# Mutating a minibinder against a BadF-type ATPase

The target is a BadF-type ATPase from *Georgenia*, possibly a single domain of it.

Target sequence: MSTVLAVDLGGSGSRARLTGPGGAREASGERLRVSPSGLVAAPLVTALVERLGVRVGDVDAVCVGSSGILTLSDGPQVVLDAVRSVLGNVRTVVASDAVTSAVGALGGRPGAVVLTGTGSTALGTDLADCWRKVDGWGHVLGDAGSGSWIGMRALQTALEQHDGRRADAAALLAATVARLGAPESWPRQIYTREDRAGVLASVVPDVAGLSEDGDGVSREVLRLAGRELARSLGAALRPPVPPLASWTGGVFGAAVVLETMREELTRLRPDVVLDPPRGTSLDGAELLARRALTGDLQPAEPLLTVRRSDDGSSAPGFPD

Starting binder: SWEGLSPAARLFADLLERQKARFRDDPDLYPEQREQIRRHIEQMSDPNALLDEEEVRGVMNLVY

Predicted structure:
Amino acid sequence: MSTVLAVDLGGSGSRARLTGPGGAREASGERLRVSPSGLVAAPLVTALVERLGVRVGDVDAVCVGSSGILTLSDGPQVVLDAVRSVLGNVRTVVASDAVTSAVGALGGRPGAVVLTGTGSTALGTDLADCWRKVDGWGHVLGDAGSGSWIGMRALQTALEQHDGRRADAAALLAATVARLGAPESWPRQIYTREDRAGVLASVVPDVAGLSEDGDGVSREVLRLAGRELARSLGAALRPPVPPLASWTGGVFGAAVVLETMREELTRLRPDVVLDPPRGTSLDGAELLARRALTGDLQPAEPLLTVRRSDDGSSAPGFPD
Amino acid sequence: SWEGLSPAARLFADLLERQKARFRDDPDLYPEQREQIRRHIEQMSDPNALLDEEEVRGVMNLVY
């Protein structure tokens, strides 16, 4: 049985899992940061490898799932270089955290996943040549059904109540005032902040709580989000992606969102099996590392970058 | 000059220039914006500074 290393580099922390004939071990580390030198990956990989007691030559393949690699054009290369500096010329996969999250949720099966948090993206794959991204255009142009989308609609609805344009959103107004303060302060809080989408998403628990307490306005915002997520997932499920779907992300903690997405997806695509997530992004990284061992994994840059252990040869290509 | 810089170093240099211009030239900044810009100028002037990716994206959204 081959030995693989799965690594997850994220904004809240880093993790690694070494899996081989002797079983599995895990380690945790610091969060991923950025400097003028790029993603600061090498110290994190070094620390995780040291904590696991891994030496050069011990690992047959590595997959690093990372946040931030789509923000910087050299993100994948920086991570590849970090792995090389610590583990040498091992088979290495570098993947967006969207890819590792989707592969983890699917349990390594081809299909589609809708990934929700502050933003929203659906990713469909046949685990071969197709890696289809749907939405993910940010909170201004897209991310329909995400936390920021729900928050925006909730605050807009609360402002309608505040202005007298509606009379049925008093509970939502009260909850959003309790969280953010007086409505007159909201434009300044939101339009001037670099973390605007996160501020919008911060009200999702309030919307969810009110919906559970029987507030119809809050429930309808969440139902609209569920329908939008179903549309994105349905678009990701077009051929060659088989009709298997899953989901991940904190928005689905609101049961109305999940139930509405299921209802709408069944209406749009009655052939689709919607299956609960089977694993985490770290599980997805492990599955990709093992797939790289078989040689079946094709790059799909910048989402998925593959380095073979012997690609560094100086000889190939001369006779052409 | 840009020619020898990595993509990240080019981005940080450009963001630094834009933030300095905003700090100097924009009379309408709220106090919390002025403090945010001052902090980002300090961080982006330091070759050893470490920022969250979300912070970098946030500055990009404000200046581009």

All structures and binding outcomes here are computed, and none has been measured experimentally.

## Around the target's P36

The first mutant, D46E, is predicted to weaken binding greatly. D46 lies in a binder loop and only grazes the target's P36, yet with glutamate there the binder can no longer be placed reliably. The contacts do not explain why one extra methylene costs so much; perhaps the shorter aspartate helps shape the loop. The starting design remains the parent.

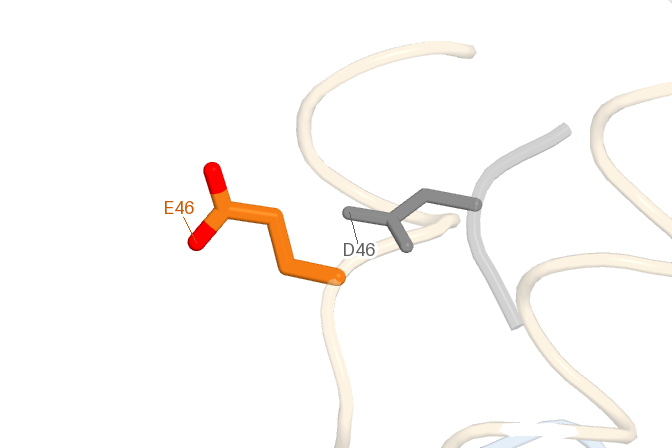
D46E laid onto the parent's pose, with the old side chain gray and the new one orange; target residues, blue in these close-ups, are too distant to appear. Only one of the repeated predictions is pictured each time, with dashes for its possible hydrogen bonds; the text counts only contacts that most of the models share.

With A8G, predicted binding is weaker. A8, in helix 1, brushes the target's S35–G38 stretch, L72 and D74. Glycine makes a backbone hydrogen bond to D74, but the neighboring binder residue A9 loses its backbone hydrogen bond with the target's P36. That exchange may be a poor one, and alanine stays.

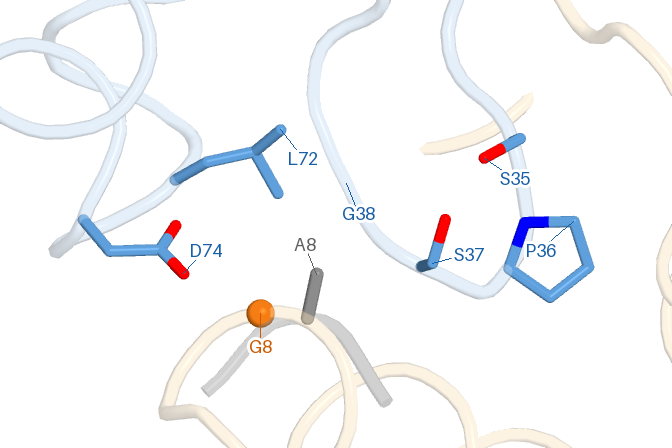
A8G beside the target's S35–G38, L72 and D74.

F12W brings a predicted gain. Both aromatic side chains lie against the target's V34, S35 and P36 from helix 1, and the larger indole probably covers this mostly nonpolar patch more fully. Other binder residues adjust too: L50 gains a backbone hydrogen bond and D52 a salt bridge, both with the target's R33, while R39 loses its salt bridge to the target's E194. This mutant becomes the parent.

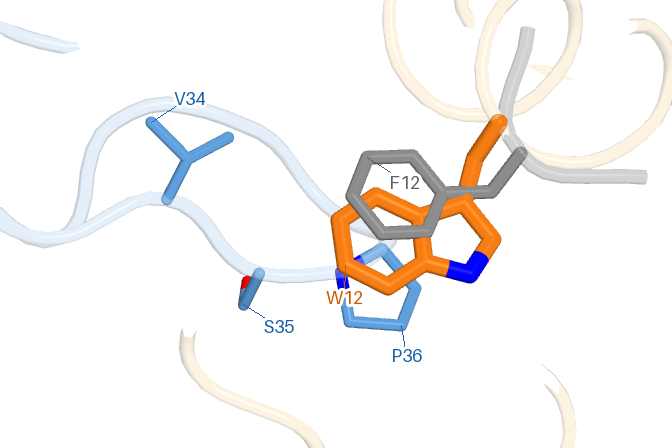
F12W against the target's V34, S35 and P36.

## Helix 3 and the loop before it

Predicted affinity falls sharply with E55R. E55, in helix 3, has only a glancing contact with the target's E194, so a positive charge might look attractive. The mutant, however, has no dependable docked structure. The contacts offer no explanation, although the reversal could upset charge interactions within the binder. E55 is retained.

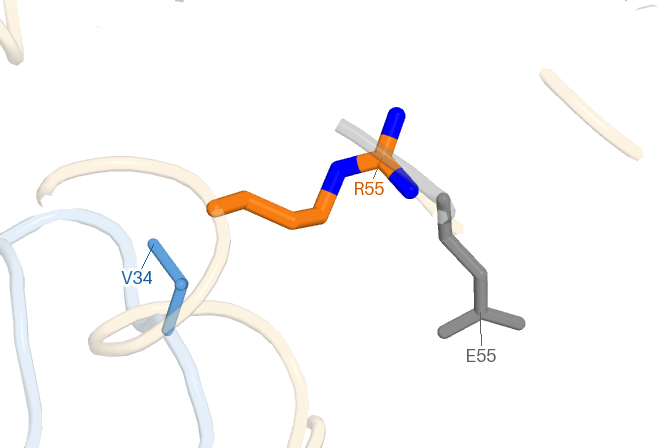
E55R laid onto the parent's pose, near the target's V34.

L50I is predicted to be strongly deleterious. In the loop before helix 3, leucine rests on the target's R33 and makes a backbone hydrogen bond to it. Isoleucine keeps the packing but loses the bond. Nearby, the binder's D52 gains packing on the target's R31, and its E53 trades packing on the target's G68 for V34. Isoleucine branches closer to the backbone, which may distort this loop, and the parent keeps leucine.

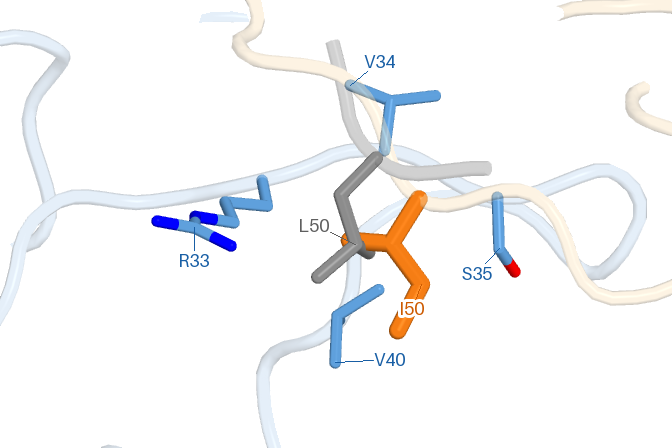
L50I with the target's R33, V34, S35 and V40.

For E53V, predicted binding is stronger. The helix 3 glutamate lies against the target's G68 and hydrogen-bonds to its backbone and to T71. Valine gives up these bonds but stays against G68, while the binder's L50 gains contact with the target's S35. A compact nonpolar group probably suits this site better than a carboxylate, whose hydrogen bonds may not repay the cost of shedding water. The parent is now F12W/E53V.

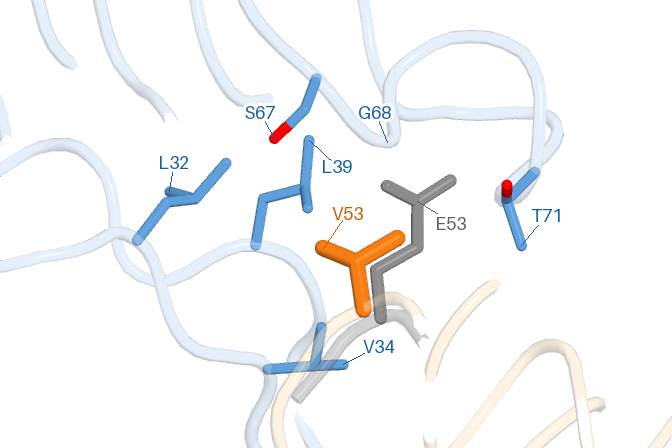
E53V among the target's L32, V34, L39, S67, G68 and T71.

V56K gives a large predicted loss. V56, a turn further along helix 3, makes a hydrophobic contact with the target's V34. With lysine, no convincing arrangement of the complex emerges. A long, charged side chain is probably hard to accommodate against this nonpolar surface, and the mutation is dropped.

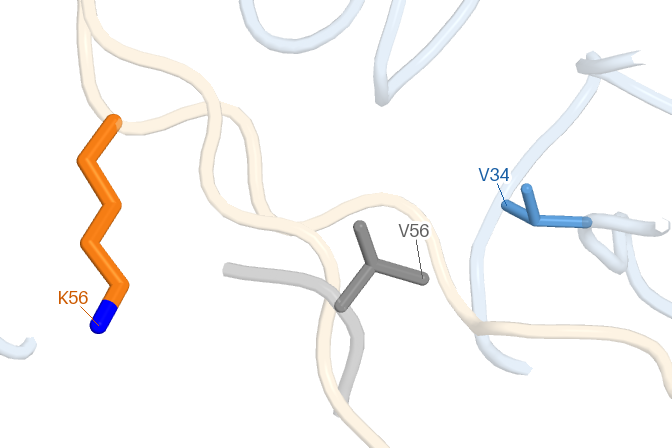
V56K laid onto the parent's pose, next to the target's V34.

G58R is predicted to strengthen binding. Glycine, in helix 3, hardly reaches the target's E194. Arginine extends along E194 and D195 and forms a salt bridge with E194, while the binder's Q36 gains hydrogen bonds to the backbone of the target's T192 and E194. The positive charge complements this acidic loop, and replacing glycine may also steady the helix. Given the earlier E55R result, where the charge sits appears to matter. F12W/E53V/G58R becomes the parent.

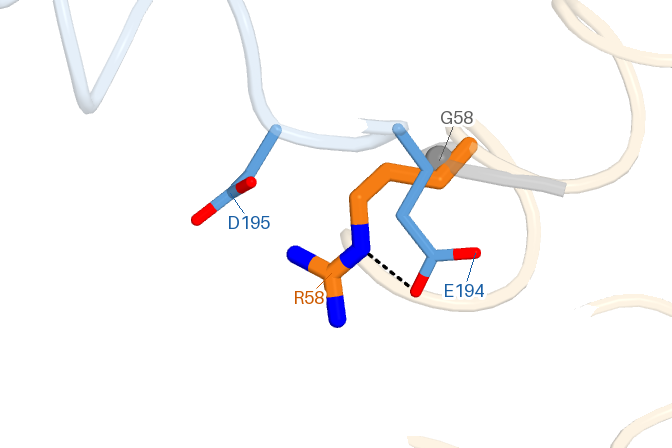
G58R alongside the target's E194 and D195.

With L50M, predicted affinity falls. In the current parent, this loop leucine lies against the target's R33 and S35. Methionine contacts R33 and V40 instead and makes a backbone hydrogen bond to R33, while the binder's V53 gains contact with the target's V34. That hydrogen bond alone therefore cannot account for the preferences at position 50. Together with L50I, the result suggests that leucine's particular shape fits best, and it stays.

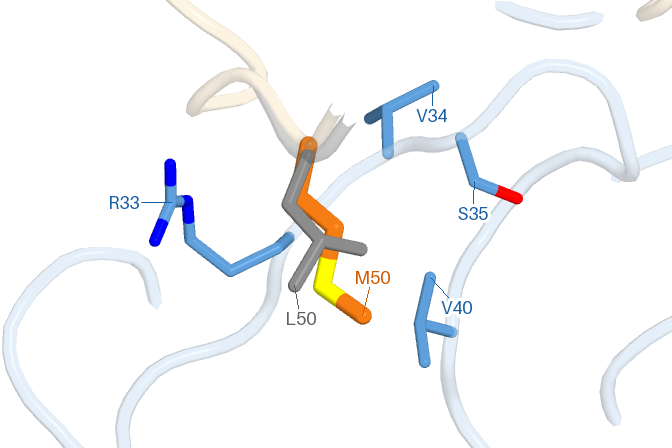
L50M with the target's R33, V34, S35 and V40.

## Helices 1 and 2

A8G, now made in the current parent, is predicted to be neutral. Alanine here already makes the backbone hydrogen bond to the target's D74, and glycine preserves it. The binder's A9, L11 and E32 gain packing on the target's S37, L72 and R188, respectively, with no net benefit. Unlike before, the mutation costs no bond to the target's P36, which may explain the different outcome. The parent is unchanged.

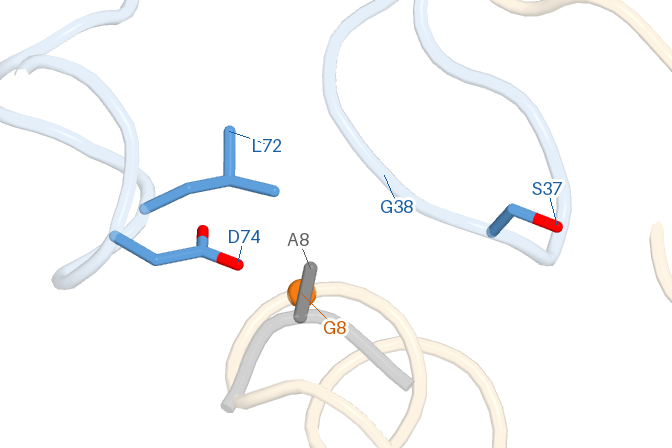
A8G near the target's S37, G38, L72 and D74.

Q36L is predicted to weaken binding. From helix 2, glutamine hydrogen-bonds to the backbone of the target's T192 and E194. Leucine is similar in size and still touches E194, but its side chain cannot form hydrogen bonds. It probably leaves those backbone groups without a good partner, so Q36 is kept.

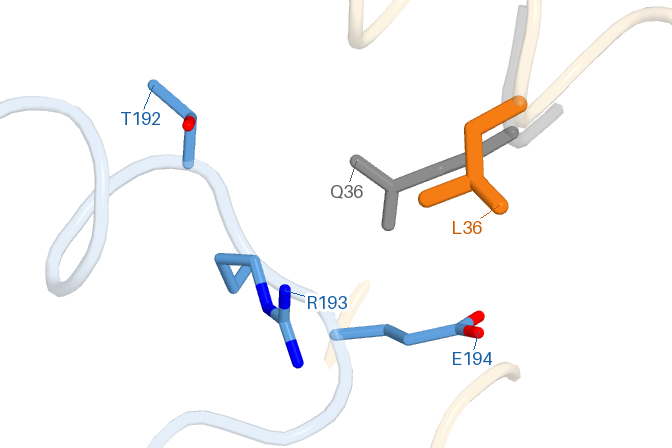
Q36L facing the target's T192, R193 and E194.

The mutant E32A shows a predicted loss. E32, in helix 2, forms a salt bridge with the target's R188 and leans on T192, whereas alanine keeps no consistent contact with the target. The binder's Y30 also loses its packing on R188, and its Q36 exchanges the bonds to the target backbone for another hydrogen bond to E194. Glutamate seems to hold this group of contacts in place, and it remains.

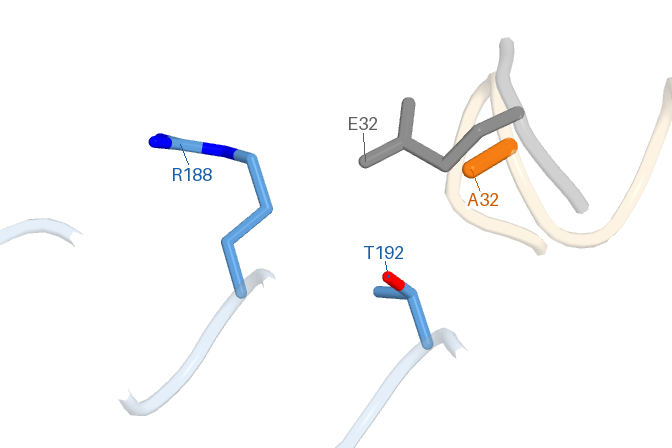
E32A opposite the target's R188 and T192.

Predicted binding is far weaker for V53S. In the parent, this helix 3 valine nestles against the target's L32 and G68; with serine, the binder's position on the target becomes uncertain. Valine has now outperformed both a longer charged residue and a smaller polar one, which suggests that the site needs nonpolar bulk. V53 stays.

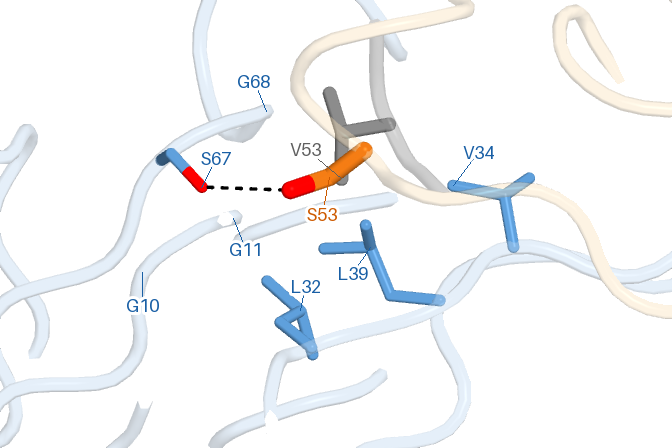
V53S amid the target's G10, G11, L32, V34, L39, S67 and G68.

P7A is predicted to be deleterious. Proline and alanine both sit against the target's D74 at the start of helix 1, so the local contacts do not explain the difference. Farther away, the binder's R58 loses its salt bridge with the target's E194. Proline's rigidity may help orient the binder, and it is retained.

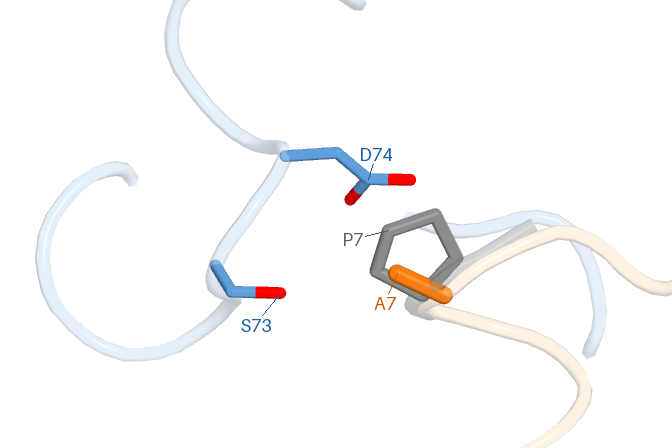
P7A beside the target's S73 and D74.

## The whole interface

The best design is F12W/E53V/G58R. Its predicted binding is much stronger than that of the starting design, and its interface is modelled with confidence.

Final binder: SWEGLSPAARLWADLLERQKARFRDDPDLYPEQREQIRRHIEQMSDPNALLDVEEVRRVMNLVY

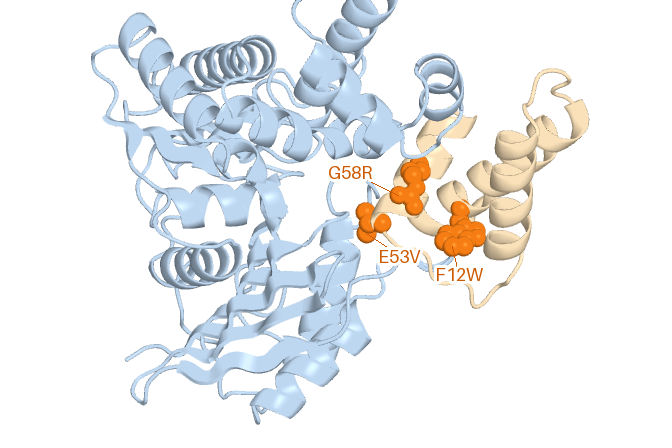
The final complex, with the target pale blue, the binder pale orange and the mutated side chains shown as orange spheres.

Along the target's R31–P36 stretch and nearby G68, the predictions favor well-fitted nonpolar side chains: tryptophan at binder position 12, leucine at 50, and valine at 53 and 56. The binder's L51 adds a backbone hydrogen bond with the target's V34, and its D52 pairs with the target's R31. Close by, the binder's R57 hydrogen-bonds to the target's T71, and its P7 and A8 meet the target's D74.

Across the target's R188–D195, the predictions favor complementary charges and hydrogen bonds: glutamate at binder position 32 for R188, glutamine at 36 for the loop backbone, and arginine at 58 for E194. The binder's Y30, Q33, H40 and L62 also contact this region, but were not mutated.

The predictions argue against polar or charged replacements at binder positions 53 and 56, isoleucine or methionine at 50, and removing the polar groups at 32 and 36. They also favor keeping P7, D46 and E55, even though the last two scarcely contact the target.